# Editing a nanobody against a tetratricopeptide repeat protein

The starting design is a 125-residue nanobody (VHH) that sits against helices and a connecting loop near the N-terminus of its target, a tetratricopeptide repeat protein from Saprospiraceae.

Target sequence, possibly a single domain: MTRKETLIKMLDEDPKDSFLMYALGKEFEREGDDPEALIWFEKLIQLNPNYTGVYYHLASLHMRQENIDEARLVLNQGIEICTQEQAHHDLAELKGLLMNLDIE

Starting design: EVQLVESGGGLVQPGGSLRLSCAASGFDAELHPIAWFRQAPGKEREGVSGIHSFFDRTYYADSVKGRFTISSDNAKNTVYLQMNSLRPEDTAVYYCARSKSYSEPSLDESDYAYWGKGTLVTVSS

Structure prediction before any mutation:
């Protein structure tokens, strides 16, 4: 059974688990299936906007698709959430990405 | 039936080492967070170390970082706790436990639903 199939089975048993949704979205991203990765990351944010680890990946997906306005919105939202949650590592990564966008 | 059986406890001198084993049955130990807890006489049970093998995640209480190492052998459905540089304050009954969910491991005992019966570790001269 593949890693993705195992994650899907886990989610069938625990369908609102943020960590599992995050892991599945990352698995699709690793396989290059950006449309499916986007679906899972957006579902995760809708259910748990305080899941600080998701914002970097979602913004990166938008940047790869040249959706710069969407990427900036996600980065600003993620910076706000990471600041509130004191998620210092995730916050530093998001600020780095936003700085790269602003240099252009 | 979900079962967890601890072994490897015993009497050891300060500075010594022990390896505890948690043999799991009735579930796949790779897919669920598993953690070690301990309870010293007269104290509340406290989290020691946790592992989620599927995600390659490990956690340690500050009091054991650098001295204890959690690992798994998924082929044997077993989790290990290697305890080095043991101290008298490590004396306790050690329990392994499986999480209620598939999600992130924690050292909070309220997140764990299935418990072994424990194995006694005594660190004394």
């Amino acid at each position: 059974m593949t890693r993705k199939e195992t994650l899907i089975k886990m989610l069938d048993e625990d369908p609102k688990d943020s960590f599992l949704m995050y892991a599945l979205g990352k698995e699709f991203e690793r396989e290059g299936d950006d449309p499916e990765a986007l679906i899972w990351f957006e579902k995760l944010i809708q259910l748990n906007p305080n899941y600080t680890g998701v914002y970097y990946h979602l913004a990166s997906l938008h940047m790869r698709q040249e959706n710069i306005d969407e990427a900036r919105l996600v980065l600003n939202q993620g910076i706000e959430i990471c600041t509130q949650e004191q998620a210092h590592h995730d916050l530093a990564e998001l600020k780095g990405l936003l700085m790269n966008l602003d240099i252009e | 039936e979900v079962q967890l059986v601890e072994s490897g406890g015993g009497l050891v001198q300060p500075g010594g080492s022990l390896r505890l084993s948690c043999a799991a049955s009735g579930f796949d130990a790779e897919l669920h967070p598993i953690a070690w807890f301990r309870q010293a006489p007269g104290k509340e049970r406290e989290g020691v170390s946790g592992i989620h093998s599927f995600f390659d995640r490990t956690y340690y209480a500050d009091s054991v970082k650098g001295r204890f190492t959690i690992s798994s052998d998924n082929a044997k459905n077993t989790v290990y706790l290697q305890m080095n540089s043991l101290r008298p304050e490590d004396t306790a009954v050690y329990y392994c436990a499986r999480s209620k969910s598939y999600s992130e491991p924690s050292l909070d005992e309220s997140d764990y639903a299935y418990w072994g019966k424990g194995t006694l570790v005594t660190v004394s001269s």

Numbering runs sequentially along each chain, not by an antibody scheme. The nanobody's L31 (CDR1), F54, F55 and R57 (CDR2), and Y102 (CDR3) lie against the target's helices, while its S103 (CDR3) reaches the loop.

Every structure and outcome here comes from computer prediction, with nothing measured in a lab. Each mutant is made from, and compared with, the best design so far, called the incumbent.

## Mutant 1

The binder's F54 rests against target R3, T6, L7 and M10, with a backbone hydrogen bond to R3. What does F54→M do?

Result: The mutant ranks worse and cannot be placed reliably on the target. A flexible methionine may cover this stretch of helix less well than a broad, rigid ring.

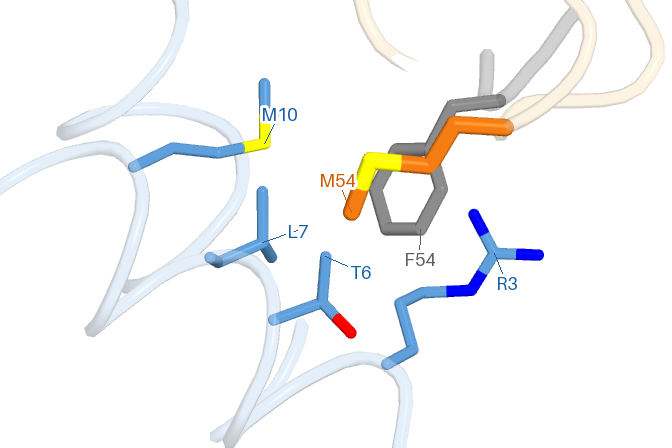
F54→M beside target R3, T6, L7 and M10, with the old side chain gray, the new one orange and target residues blue. Only one of the repeated predictions is pictured each time, with dashes for its possible hydrogen bonds; the text goes by what most predictions agree on, which may be fewer bonds.

## Mutant 2

While F54 covers the target's first helix, the binder's Y102 touches target M10 and E13 and hydrogen-bonds to the latter. How does F54→G/Y102→F fare?

Result: It is predicted to bind worse, and no dependable pose emerges. Losing the ring at 54, the hydroxyl at 102, or both could be responsible.

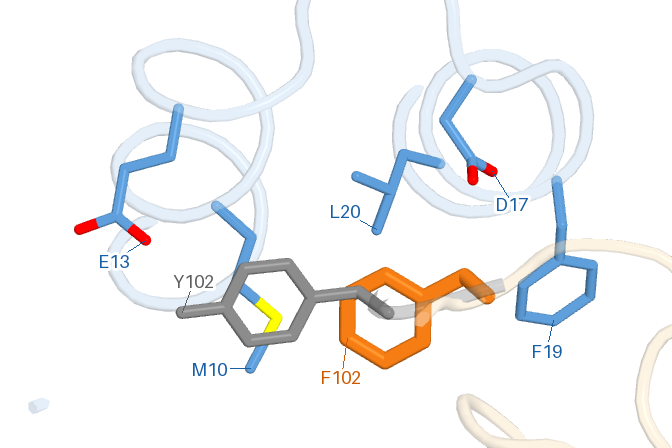
Y102→F with target M10, E13, D17, F19 and L20.

## Mutant 3

In CDR3, S101 grazes target D14 and S103 hydrogen-bonds to target D17. What follows from S101→A/S103→Q?

Result: The pair ranks worse, with its placement uncertain. Glutamine may be too long to reproduce serine's bond to D17, though the alanine could also contribute.

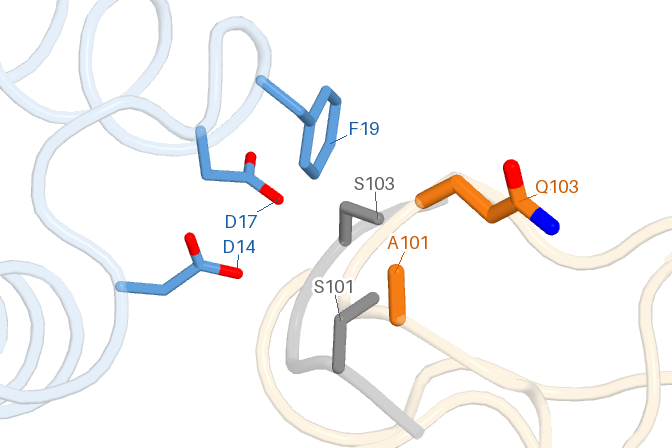
S101→A/S103→Q near target D14, D17 and F19.

## Mutant 4

Y102→I puts a branched hydrocarbon in place of the tyrosine that meets target M10 and bonds to target E13. How does it compare?

Result: It ranks about the same, so the starting design remains the incumbent. No trustworthy pose shows why, but isoleucine's side chain cannot hydrogen-bond, which hints that the bond to E13 is dispensable.

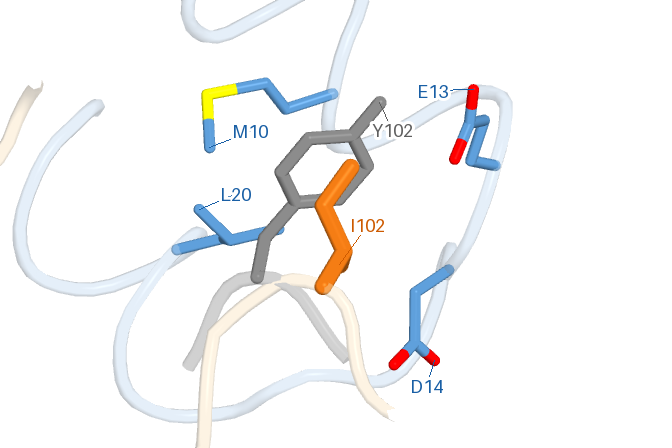
Y102→I among target M10, E13, D14 and L20.

## Mutant 5

F54→G, now alone, removes the side chain lying across target R3, T6, L7 and M10. What happens?

Result: Predicted binding is worse, and the binding position is unresolved. This edit is therefore harmful without any change at 102, probably because it strips away nonpolar surface and loosens CDR2.

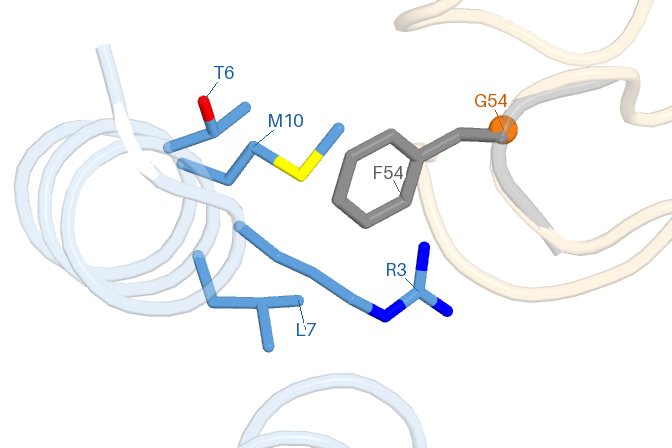
F54→G, laid onto the earlier design's pose, with target R3, T6, L7 and M10.

## Mutant 6

The binder's R57, in CDR2, leans on target F19. What is the effect of R57→L?

Result: The mutant ranks far better and becomes the incumbent. L57 touches the same F19, so the gain seems to lie in the character of the contact. Leucine offers the ring a compact, oily surface, whereas arginine is flexible and carries a charge that is costly to shield from water.

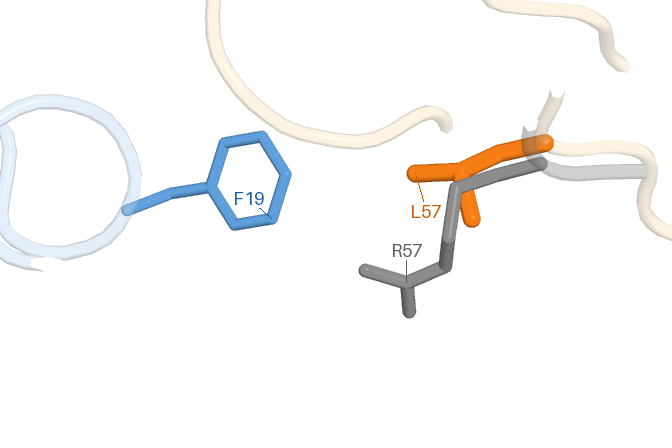
R57→L next to target F19.

## Mutant 7

With L57 in place, the binder's Y102 contacts target M10, E13 and L20, still bonding to E13. Where does Y102→Q rank?

Result: It is roughly level with the incumbent and is not kept. Q102 lies against M10, hydrogen-bonds to that residue's backbone, and bonds to target D14 through both backbone and side chain. The binder's L31 also gains contact with target T6. These gains may simply offset the lost contacts with E13 and L20.

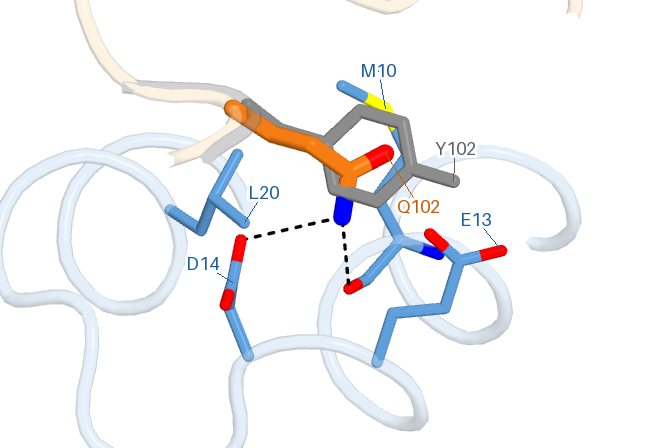
Y102→Q with target M10, E13, D14 and L20.

## Mutant 8

The binder's S101 only brushes target D14 and D17. What does adding a methyl group through S101→T do?

Result: Predicted binding is essentially unchanged, and the incumbent stays. T101 now rests on D14, but a small nonpolar addition beside an aspartate probably offers little.

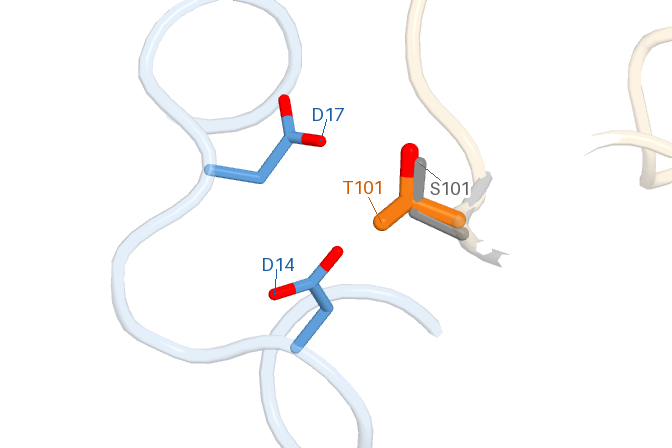
S101→T beside target D14 and D17.

## Mutant 9

F54→L/S103→R changes both the ring over target R3, T6, L7 and M10 and the serine bonded to target D17. How does the pair do?

Result: It ranks far worse and has no convincing pose. Arginine might seem a natural partner for aspartate, but it may not fit where serine does, and leucine may cover less of the helix. Their effects cannot be separated here.

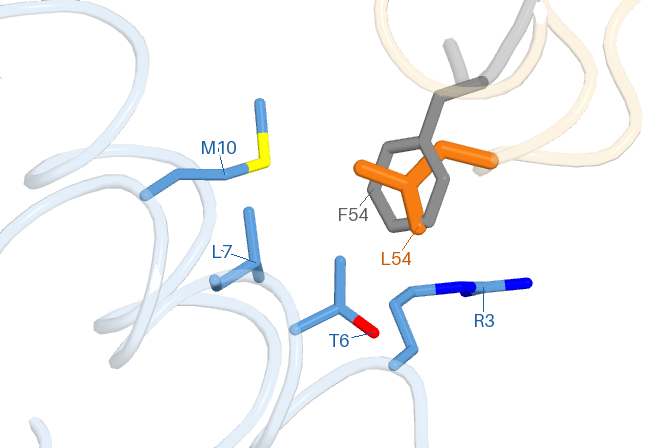
F54→L against target R3, T6, L7 and M10.

## Mutant 10

The binder's S103 bonds to target D17, and its neighbor E104 lies against target F19. What comes of S103→K/E104→V?

Result: The mutant is predicted to bind far worse. K103 only skims target D14 and D17, with no hydrogen bond, while V104 still meets F19. Elsewhere, binder F55 gains target M10 and binder Y102 loses target L20. The missing bond is a plausible cause, although the valine may share the blame.

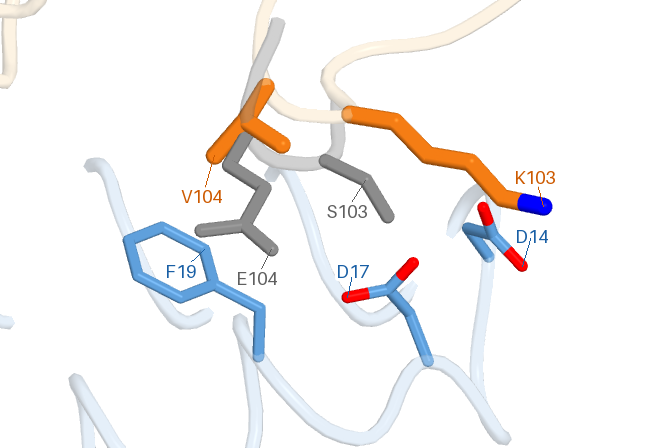
S103→K/E104→V near target D14, D17 and F19.

## Mutant 11

Next to F54 and its patch of helix, the binder's F55 nestles among target L7, F19, L20 and A23. What does F54→L/F55→L do?

Result: The ranking is far worse, and the nanobody cannot be positioned with confidence. Both sites remain hydrophobic, which suggests that ring size or shape matters at one or both.

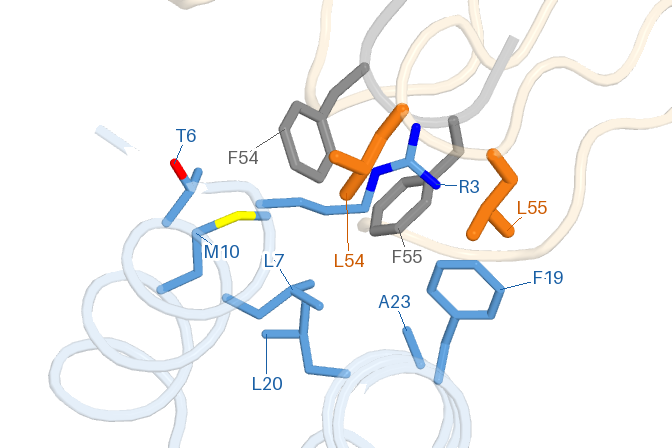
F54→L/F55→L with target R3, T6, L7, M10, F19, L20 and A23.

## Mutant 12

The binder's L31 and Y102 both touch target M10, and Y102 also reaches target E13 and L20. How does L31→S/Y102→N compare?

Result: It ranks worse. S31 scarcely reaches M10. N102 loses L20 but still touches M10 and hydrogen-bonds to its backbone and to E13. Since position 102 tolerates isoleucine and glutamine, the loss of leucine's nonpolar contact is the likelier cause, though it is not tested alone.

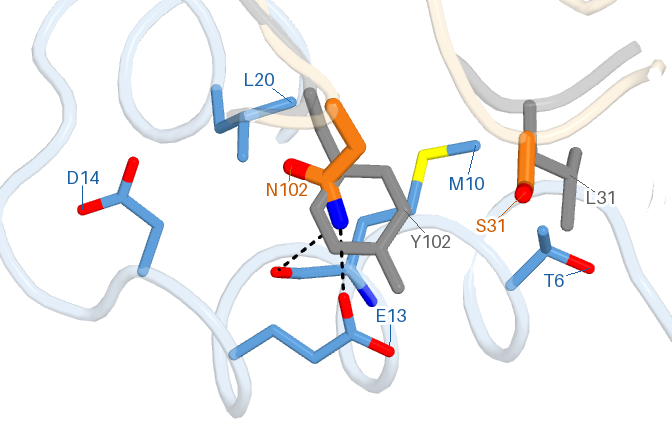
L31→S/Y102→N among target T6, M10, E13, D14 and L20.

## Mutant 13

F54→Y/Y102→F adds a hydroxyl to the ring on the target's first helix and takes one from the tyrosine bonded to target E13. What is the outcome?

Result: Binding is predicted to be far worse, with no reliable pose. A polar group may be unwelcome near target L7 and M10, but a cost from the edit at 102 cannot be excluded.

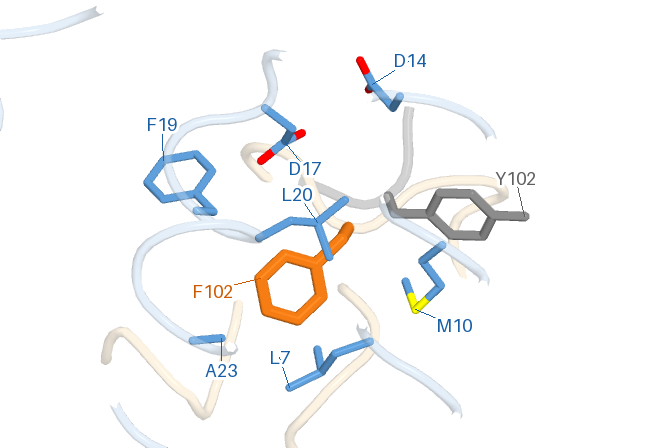
Y102→F with target L7, M10, D14, D17, F19, L20 and A23.

## Mutant 14

The binder's S101 sits just within reach of target D14 and D17. How does S101→D fare?

Result: This mutant ranks worse. D101 brings a negative charge close to both aspartates, so repulsion is the likely reason. That fits the tolerance of uncharged threonine at the same site.

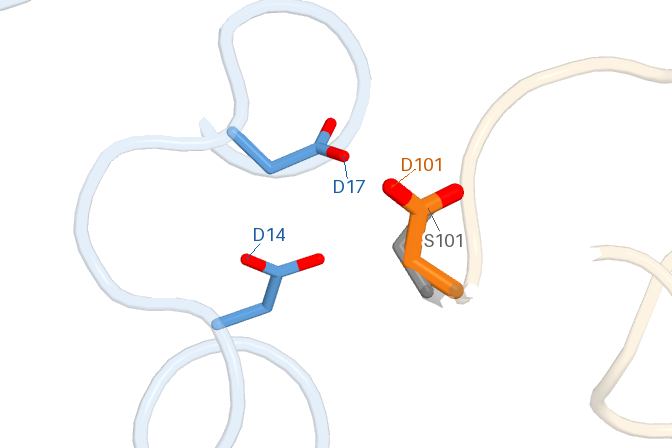
S101→D beside target D14 and D17.

## Mutant 15

Two binder leucines, L31 and L57, rest on target M10 and F19 respectively. What happens with L31→M/L57→S?

Result: It ranks far worse, and its pose is too uncertain to read. Small, polar serine probably gives up leucine's hydrophobic fit with F19, while the part played by M31 is unknown.

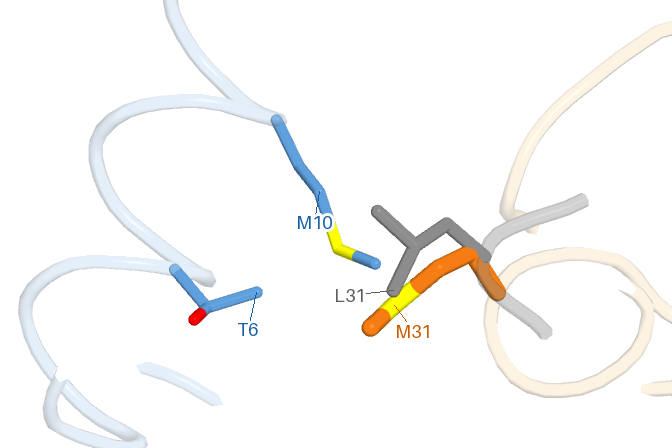
L31→M near target T6 and M10.

## Mutant 16

F55→Y/S103→H alters the ring among target L7, F19, L20 and A23, along with the serine bonded to target D17. Where does it rank?

Result: Far worse than the incumbent, and without a credible placement. The new hydroxyl may be stranded in a nonpolar pocket, histidine may be too bulky beside D17, or both.

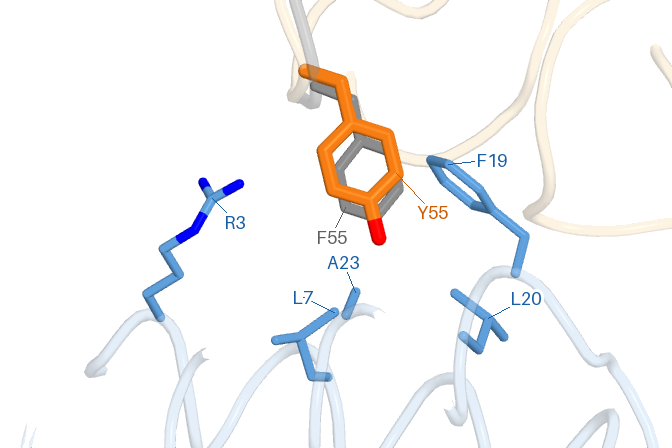
F55→Y, laid onto the earlier design's pose, with target R3, L7, F19, L20 and A23.

## Mutant 17

In CDR1, neither D28 nor A29 has a lasting contact with the target. What does D28→E/A29→F do?

Result: It is predicted to bind better, and both edits pass into the new incumbent. E28 forms a salt bridge with target K9, F29 finds no consistent partner, and binder L31 gains target T6. Glutamate's extra reach is a plausible explanation, though F29 could help by reshaping the loop.

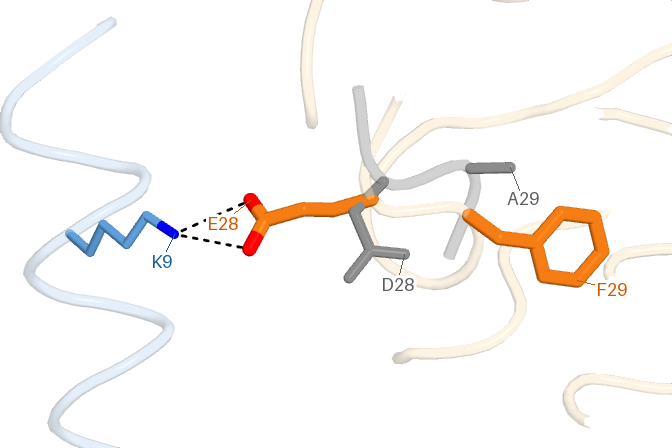
D28→E/A29→F with target K9.

## Mutant 18

The binder's S99 makes no regular contact with the target, while its Y102 touches target M10, E13 and L20 and bonds to E13. How does S99→G/Y102→Q fare?

Result: The pair ranks better and takes over as incumbent. G99 stays out of steady contact, and Q102 again lies on M10 and hydrogen-bonds to its backbone and to target D14. Y102→Q alone makes little difference in mutant 7, so glycine may help CDR3 settle, or the intervening CDR1 edits may change what glutamine is worth. The contacts do not decide this.

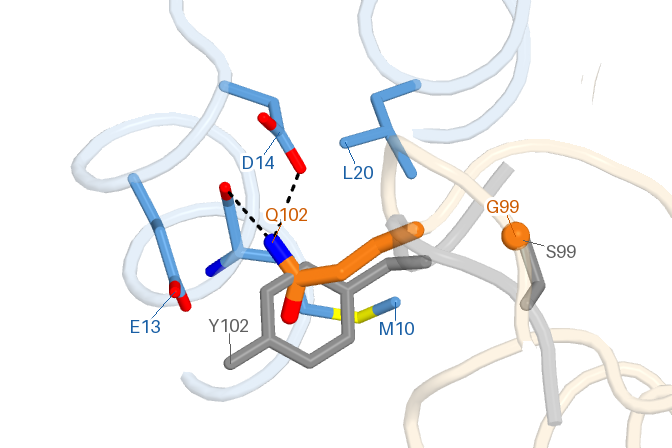
S99→G/Y102→Q with target M10, E13, D14 and L20.

## The final design

Mutant 18 is the best overall, carrying D28→E/A29→F/R57→L/S99→G/Y102→Q. It ranks far better than the start, and its interface is predicted with moderate confidence.

Final sequence: EVQLVESGGGLVQPGGSLRLSCAASGFEFELHPIAWFRQAPGKEREGVSGIHSFFDLTYYADSVKGRFTISSDNAKNTVYLQMNSLRPEDTAVYYCARGKSQSEPSLDESDYAYWGKGTLVTVSS

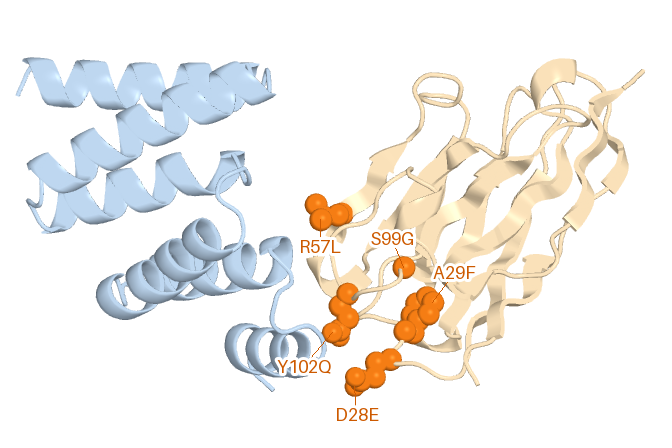
The whole final complex, with the target pale blue, the binder pale orange and side chains that differ from the start as orange spheres.

## What this target wants

The predictions favor a hydrophobic center. The binder's F54 covers target R3, T6, L7 and M10, and its F55 sits among target L7, M10, F19, L20 and A23. Every mutant replacing either ring ranks worse, although F55 is never changed alone. Leucines flank them, with L31 on target T6 and M10 and L57 on target F19. Leucine at 57 is the clearest gain from a single edit.

Around that center, they favor polar side chains of suitable length. The binder's E28 reaches target K9, despite lying near the like-charged target E13, and its small S103 bonds to target D17. Position 102 is more permissive, with glutamine bonding to target M10 and D14 and ranking better in the company of G99 and the edited CDR1.

The predictions argue against a negative charge at binder position 101, beside the target's aspartates. On the evidence of paired edits only, they also disfavor hydroxyls on the two central rings, serine in place of either flanking leucine, and larger residues at 103, even positive ones facing the target's acidic loop.